Mutations in a minibinder designed against NAD(P)H-dependent oxidoreductase subunit E

Target, bacterial NAD(P)H-dependent oxidoreductase subunit E (possibly a single domain): MIKEHVDIDDIIERYPGRPDSLIFLLQEVQAAYNYISPEAMALVCEHAGVPLTQAYAVATFYKSFSLEPKGEHEIRVCQGTACHLKGSLRLVENLSRQLHVKPGATTKDLKFTLETVNCLGACALAPVAVIDDKYYAKVNAKKLESVLKKISAE

Starting binder: GKKERRRLRRILRKLIRLERKLNRMIRKLTRQIERNASELPSIKKKSKDLSKDKKRIERIESKIIKLILRSIRVRRMRRIIRRKQRIIRRKLA

Folding the sequences together gives this model.
């Protein structure tokens, strides 16, 4: 509800124009937009009176901040040794084609972010993918396609 | 009186129209900033150390900065316009 209707100027007005507001402003922007755009960063810095370089240092220091847009749903495909032997690379390639993104990127509609991860510690379940926080064991391209279609319909 | 209230309503209508124009300008600028910013990761991943790619990146970054500065100026103007509207609405209340 809040994400698409929140004007960044409304966020900025909630905090005094001082440097000690920087972290709170960045937190509010992250919560509202799921990332901190270059425009949002510039506006926050103008208001707080903080150099842009300092604000980027803060944003990169804290893992809770994203400087690139993230998808509404995160797809993580295991690339550990057991998963690789069972074809996880082909799964990543198929997902990349289906979603039109390279690993590490987000779809244009901001619905999905595709990532690869090192071993998840679930070798008996290989190949493994995690979507949001749900594990999918012994996955193939057809199963993942079906899951993604169901999520897209929501 | 009635004459002053009619004048204030006319001014308010003009300010609302101006705000709508400023909102359209802000939306355009934000889209332009995002389009240009989205190109940078792809170029940086493909490029190694070609001077041509360095100049292209610098042009895109310069354009983003100019668009952001313009967006800041337009948003300052919108804040002024919104403040004037609030003053007039209080007088009409």
């Amino acid at each position: 509800m809040i994400k698409e209707h929140v004007d960044i100027d409304d966020i900025i007005e909630r905090y005094p124009g001082r440097p000690d507001s920087l972290i709170f402003l960045l937190q509010e922007v992250q919560a509202a937009y799921n990332y901190i755009s270059p425009e949002a960063m510039a506006l926050v810095c103008e208001h707080a009176g903080v150099p842009l370089t300092q604000a980027y240092a803060v944003a990169t220091f804290y893992k809770s901040f994203s400087l690139e847009p993230k998808g509404e749903h995160e797809i993580r495909v295991c690339q550990g040794t057991a998963c690789h032997l069972k074809g996880s690379l082909r799964l990543v390639e198929n997902l990349s084609r289906q979603l039109h993104v390279k690993p590490g990127a987000t779809t244009k509609d901001l619905k999905f972010t595709l990532e690869t991860v090192n071993c998840l510690g679930a070798c008996a379940l290989a190949p493994v993918a995690v979507i949001d926080d749900k594990y999918y064991a012994k996955v193939n391209a057809k199963k993942l396609e079906s899951v993604l279609k169901k999520i897209s319909a929501e | 009186g009635k004459k002053e209230r009619r004048r204030l309503r006319r001014i308010l209508r003009k300010l609302i129209r101006l705000e709508r124009k400023l909102n359209r300008m802000i939306r355009k600028l934000t889209r332009q900033i995002e389009r240009n910013a989205s190109e940078l990761p792809s170029i940086k991943k493909k490029s190694k150390d070609l001077s041509k790619d360095k100049k292209r990146i610098e042009r895109i970054e310069s354009k983003i900065i100019k668009l952001i500065l313009r967006s800041i100026r337009v948003r300052r103007m919108r804040r002024i316009i919104r403040r004037k509207q609030r003053i007039i609405r209080r007088k009409l209340a």

All structures and effects on binding described here are computed predictions, not measurements.

1. Arg75Thr. In the starting binder, the first parent, Arg75 lies on helix 2, forms salt bridges with target Asp7, Asp9 and Glu39, and rests against target Leu43. The prediction for Arg75Thr is a probably worse binder. The variant has no reliable placement on the target. Threonine is short and uncharged, so it presumably can neither reach nor balance this cluster of carboxylates. The parent is kept.

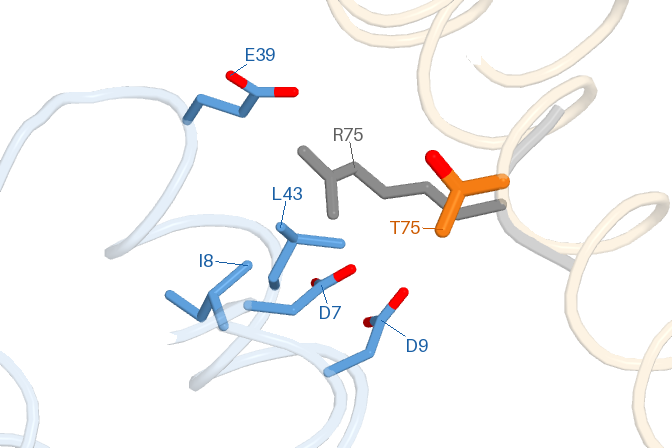
Arg75Thr beside target Asp7, Asp9, Glu39 and Leu43, with the old side chain gray, the new one orange and target residues blue. Each close-up shows one of several predicted models, with close polar atoms joined by dashes; a bond that most other predictions lack is treated as absent in the text.

2. Glu34Leu. Glu34, on binder helix 1, only grazes target Tyr35. Carrying Glu34Leu, the binder is predicted to be impaired in binding relative to the parent, and the mutation is dropped. The model no longer settles on a binding mode. So marginal a contact does not explain the loss, but simply making this position hydrophobic appears not to help.

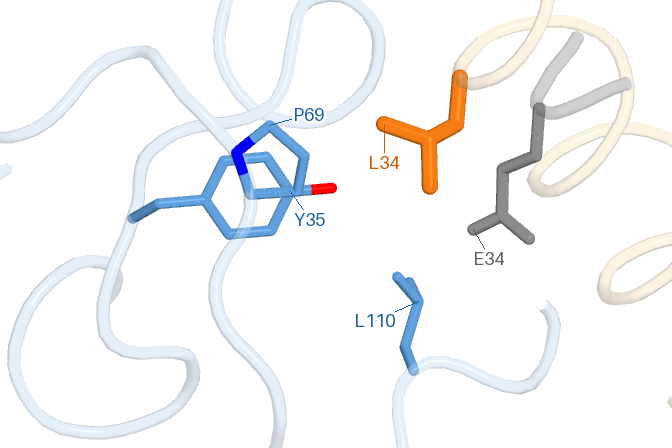
Glu34Leu with target Tyr35, Pro69 and Leu110.

3. Ile33Leu + Lys45Phe + Arg75Leu + Arg82Lys. On binder helix 1, Ile33 packs against target Glu39 and Lys45 has no consistent partner. On helix 2, Arg75 engages the acidic cluster and Arg82 pairs with target Asp7. With these mutations, the binder is expected to grip the target less well, and the parent stands. No dependable complex emerges. Given variant 1, removing the charge at position 75 may be enough to account for this, although the mutations are not separated.

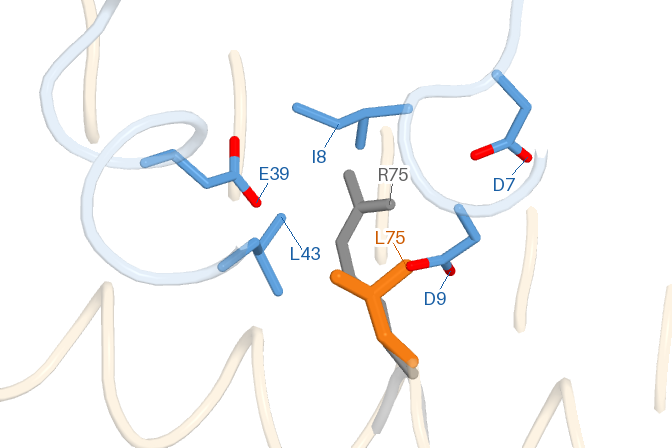
Arg75Leu with target Asp7, Asp9, Glu39 and Leu43.

4. Lys45Met + Arg76Asn + Arg78Leu + Arg79Asn. Binder Lys45 makes no lasting contact, whereas on helix 2 Arg76 pairs with target Glu46, Arg78 with Asp7 and Asp9, and Arg79 with Asp9. The computed outcome for engagement of the target is a loss, and the set is discarded. The docking becomes uncertain. Every replacement is neutral, so the likely cause is the combined removal of positive charge facing an acidic surface.

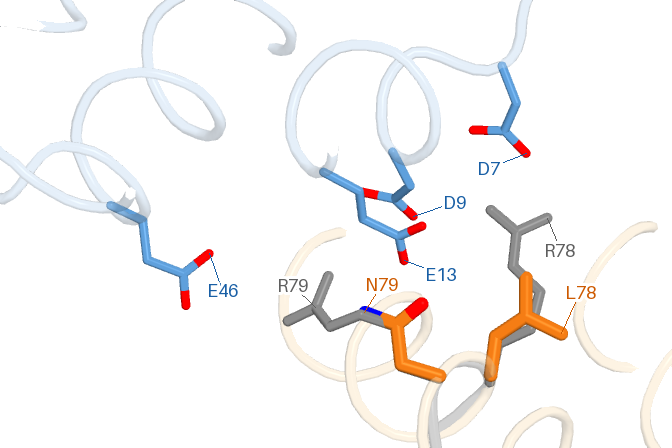
Arg78Leu and Arg79Asn with target Asp7, Asp9, Glu13 and Glu46.

5. Ala37Thr + Ile80Pro. Ala37, on binder helix 1, brushes target Pro38, and Ile80, on helix 2, has no regular contact. When these mutations are introduced, predicted affinity for the target rises, and the variant becomes the parent. Thr37 now packs against target Pro38, plausibly because its branched side chain fills space that alanine leaves open. Pro80 remains out of contact, but neighbouring Arg79 gains a salt bridge to target Glu46. Proline tends to bend a helix and might reposition that arginine, so either mutation could be responsible.

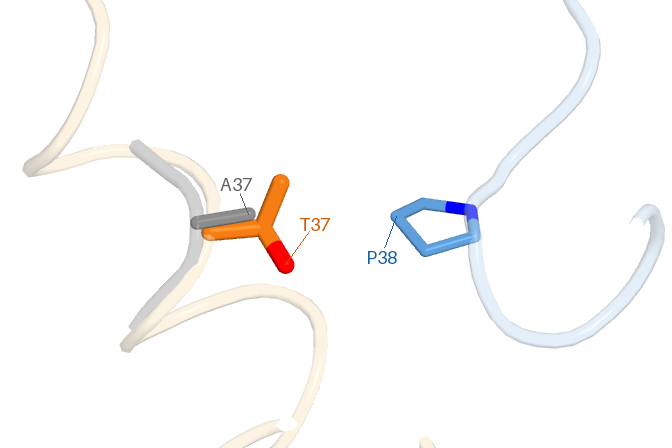
Ala37Thr with target Pro38.

6. Pro41Trp + Ile72Val. Pro41, on binder helix 1, lies against target Glu68, and Ile72, on helix 2, against target Leu43. This pair is predicted to give a probably better binder and is carried forward. Trp41 covers both Glu68 and Pro69 in a target loop, while the smaller Val72 retains the Leu43 contact. A broad indole ring suits packing against proline, which makes tryptophan the more evident explanation, though it is not tested alone.

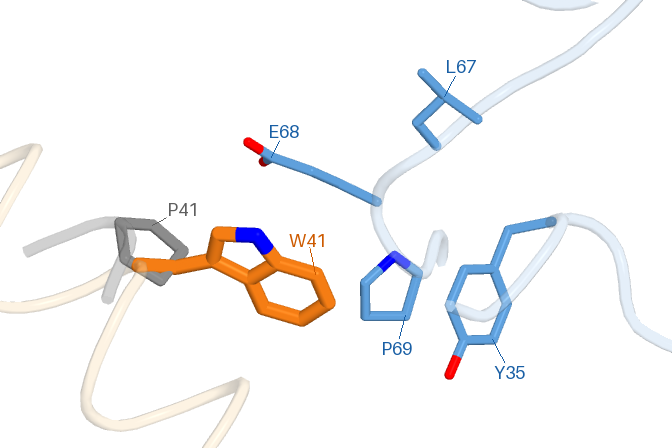
Pro41Trp with target Tyr35, Leu67, Glu68 and Pro69.

7. Arg75Thr. In the current parent, binder Arg75 still bridges target Asp7, Asp9 and Glu39 and touches Leu43. Carrying Arg75Thr, the binder is severely impaired in modelled binding relative to this parent, which is retained. Again no trustworthy pose is found. The added packing on helix 1 apparently cannot substitute for the charge pairing at this position.

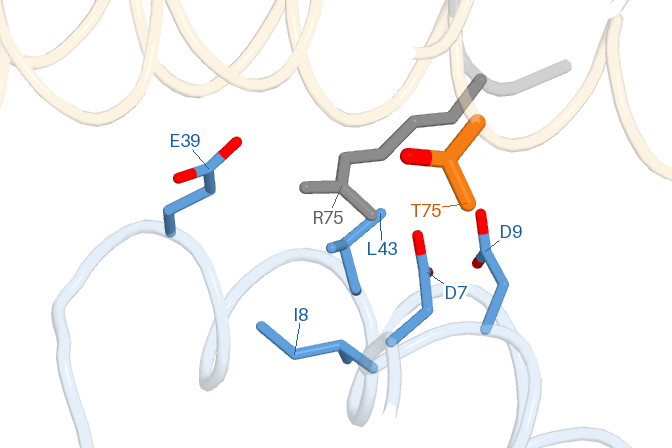
Arg75Thr with target Asp7, Asp9, Glu39 and Leu43.

8. Arg75Lys + Arg82Lys. Binder Arg75 holds the same acidic cluster, and Arg82, further along helix 2, now pairs with target Asp7 and Asp10. With both lysines, the binder is predicted to grip the target far less well, and neither is kept. Its position on the target becomes unresolved even though net charge is unchanged. Arginine's longer reach and flat guanidinium group, which can hydrogen-bond to several carboxylates at once, probably matter at one or both sites.

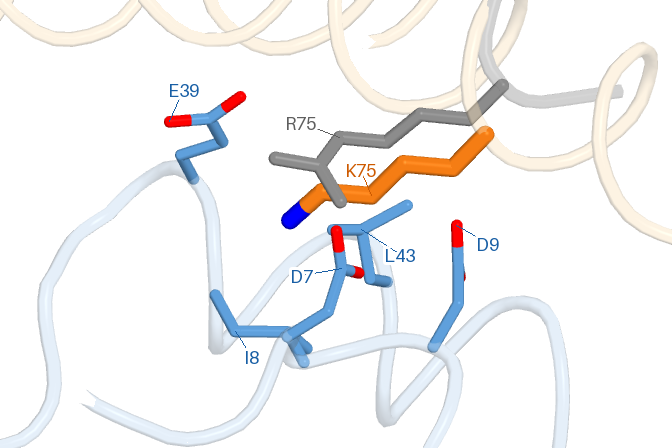
Arg75Lys with target Asp7, Asp9, Glu39 and Leu43.

9. Gln85Glu. Gln85, toward the end of binder helix 2, has no persistent contact with the target. The computed outcome for engagement is essentially no change, so the parent stays. Glu85 likewise finds no partner. An added negative charge seems tolerable here, probably because the side chain lies clear of the target's acidic residues.

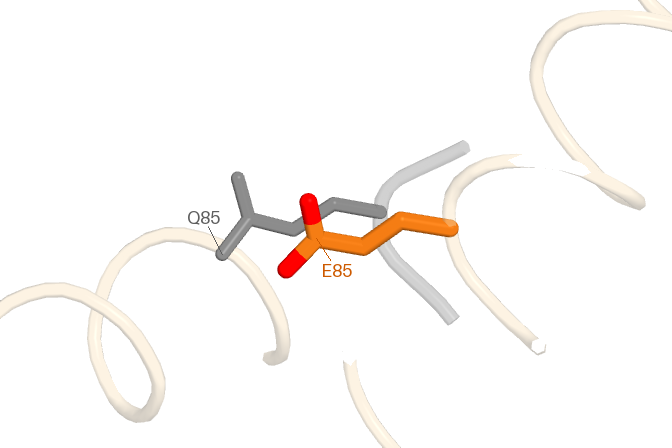
Gln85Glu, with no target residue near enough to be drawn.

10. Glu34Lys + Arg76Val + Arg82Lys + Arg86Glu. Binder Glu34 has no stable contact in this parent. On helix 2, Arg76 pairs with target Glu46, Arg82 with Asp7 and Asp10, and Arg86 with Glu13. When these mutations are introduced, predicted affinity falls sharply, and the variant is set aside. The model cannot place it with confidence. Valine cannot form a salt bridge, and Glu86 would face a like charge in target Glu13; both are plausible contributors, but their shares are unknown.

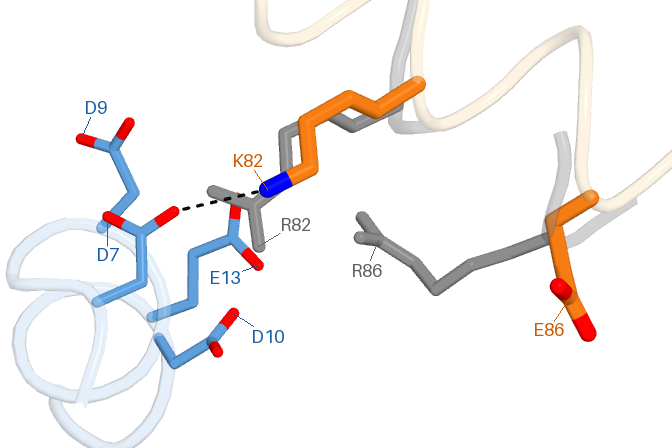
Arg82Lys and Arg86Glu with target Asp7, Asp9, Asp10 and Glu13.

11. Glu34Lys + Lys45Glu + Arg78Ser + Arg82Glu. On binder helix 1, Glu34 lacks a regular partner and Lys45 skims target Glu68 and Gly104. On helix 2, Arg78 pairs with target Asp7 and Asp9, and Arg82 with Asp7 and Asp10. The prediction for this set is a probably much worse binder, leaving the parent in place. No well-defined complex results. Ser78 gives up charge pairing, while Glu45 and Glu82 would bring carboxylates near those of the target, so lost attraction and new repulsion probably combine.

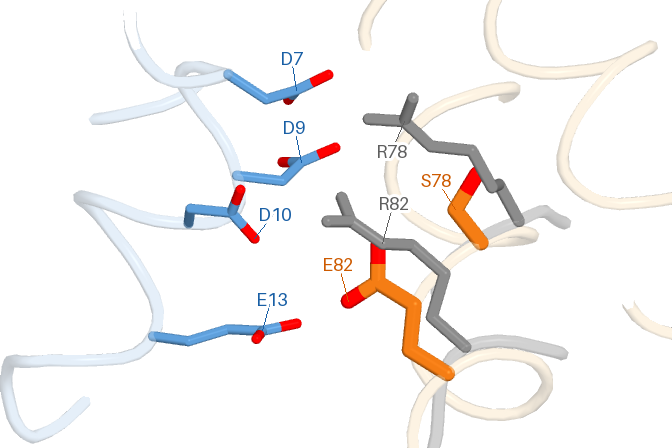
Arg78Ser and Arg82Glu with target Asp7, Asp9, Asp10 and Glu13.

12. Glu34His. Glu34, on binder helix 1, still makes no sustained contact. Carrying Glu34His, the binder is predicted to be improved in binding, and it replaces the parent. His34 packs against target Pro69 and Leu110, and as the only mutation it can be credited with the gain. A flat, polar ring may fit this loop surface better than glutamate or the leucine of variant 2, although leucine was tried in an earlier parent.

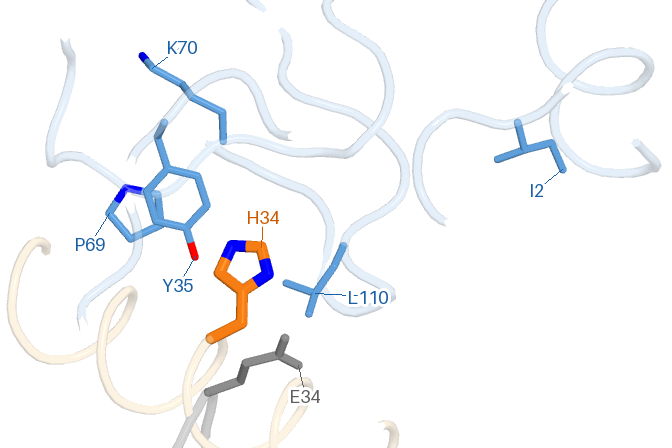
Glu34His with target Tyr35, Pro69, Lys70 and Leu110.

13. Arg76Lys + Arg79Pro. On binder helix 2, Arg76 forms a salt bridge with target Glu46, and Arg79 with Asp9 and Glu46. With this pair, the binder's modelled grip on the target is much weaker, and the pair is not adopted. The binding mode is no longer clear. Proline removes a charged contact and may distort the helix next to Pro80, while lysine may pair less well with Glu46; the two effects cannot be told apart.

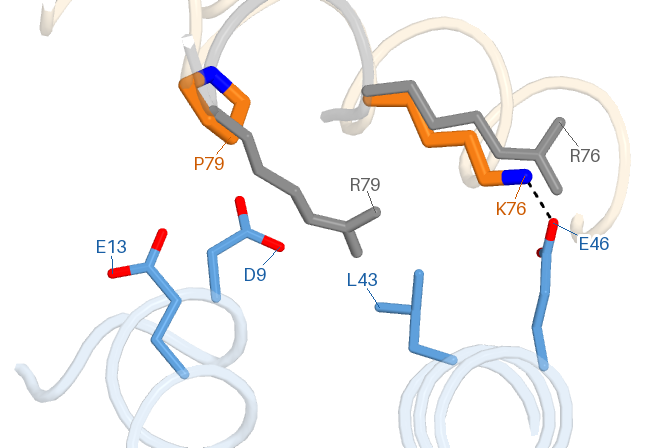
Arg76Lys and Arg79Pro with target Asp9, Glu13, Leu43 and Glu46.

14. Leu18Ile + Thr30Ser + Ser38Arg + Ile68Val. On binder helix 1, Leu18 has no steady partner, Thr30 hydrogen-bonds to and packs against target Glu39, and Ser38 touches target Pro69. On helix 2, Ile68 lies against target Pro38 and Glu39. The predicted outcome for engagement is an improvement, and all four mutations pass to the new parent. Ile18 stays out of contact, Ser30 keeps the hydrogen bond, Val68 keeps the packing, and Arg38 extends across target Pro69 and Leu110. Elsewhere, binder Ile33 gains contact with target Pro38, His34 hydrogen-bonds to target Tyr35, and Trp41 hydrogen-bonds to the backbone of target Leu67. The smaller residues at 30 and 68 may let the helices seat more closely while arginine adds surface, but no single mutation is isolated.

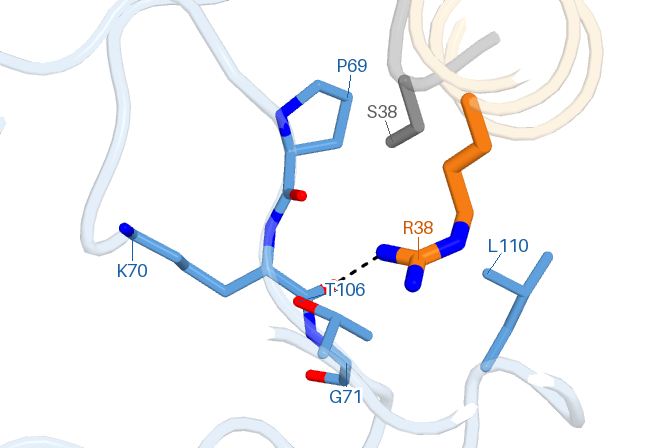
Ser38Arg with target Pro69, Lys70, Gly71 and Leu110.

15. Lys45Arg + Arg76Tyr + Arg79Gln + Arg82Lys. Binder Lys45 now forms a salt bridge with target Glu68. On helix 2, Arg76 pairs with target Glu46, Arg79 with Asp9 and Glu46, and Arg82 with Asp10. When these mutations are introduced, computed affinity falls steeply, and the parent is retained. No credible placement remains. Tyr76 and Gln79 can donate hydrogen bonds but carry no charge, which would leave target Glu46 without its salt bridges and probably contributes to the loss.

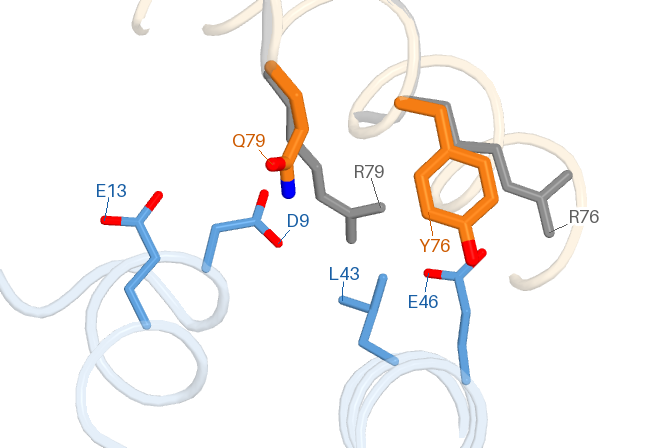
Arg76Tyr and Arg79Gln with target Asp9, Glu13, Leu43 and Glu46.

The best design overall is variant 14, which has a confidently modelled interface and is predicted to bind far better than the starting binder. It carries Leu18Ile + Thr30Ser + Glu34His + Ala37Thr + Ser38Arg + Pro41Trp + Ile68Val + Ile72Val + Ile80Pro.

Final binder: GKKERRRLRRILRKLIRIERKLNRMIRKLSRQIHRNTRELWSIKKKSKDLSKDKKRIERIESKIIKLVLRSVRVRRMRRPIRRKQRIIRRKLA

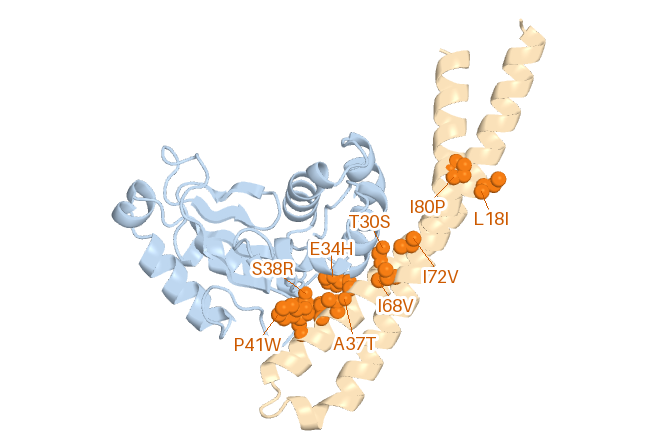
The final complex, with the target pale blue, the binder pale orange and side chains that differ from the start as orange spheres.

For this target, the predictions favor arginines at binder positions 75, 76, 78, 79 and 82 on helix 2, facing target Asp7, Asp9, Asp10, Glu39 and Glu46. The evidence is firmest for Arg75, since the others are changed only in combination. Nearby, hydrophobic residues at binder positions 33, 64, 68 and 72 cover target Pro38, Glu39 and Leu43, and small hydroxyl side chains at 30 and 71 hydrogen-bond to Glu39.

On helix 1, the predictions favor shape-matched packing around target Tyr35, Pro38, the Leu67 to Pro69 loop and Leu110. This comes from histidine at binder position 34, threonine at 37, a long side chain such as arginine at 38 and a large aromatic at 41, with Lys45 pairing with target Glu68. They disfavor leucine at 34, acidic residues opposite the target's carboxylates, and replacement of the interface arginines on helix 2, even when lysine preserves the charge.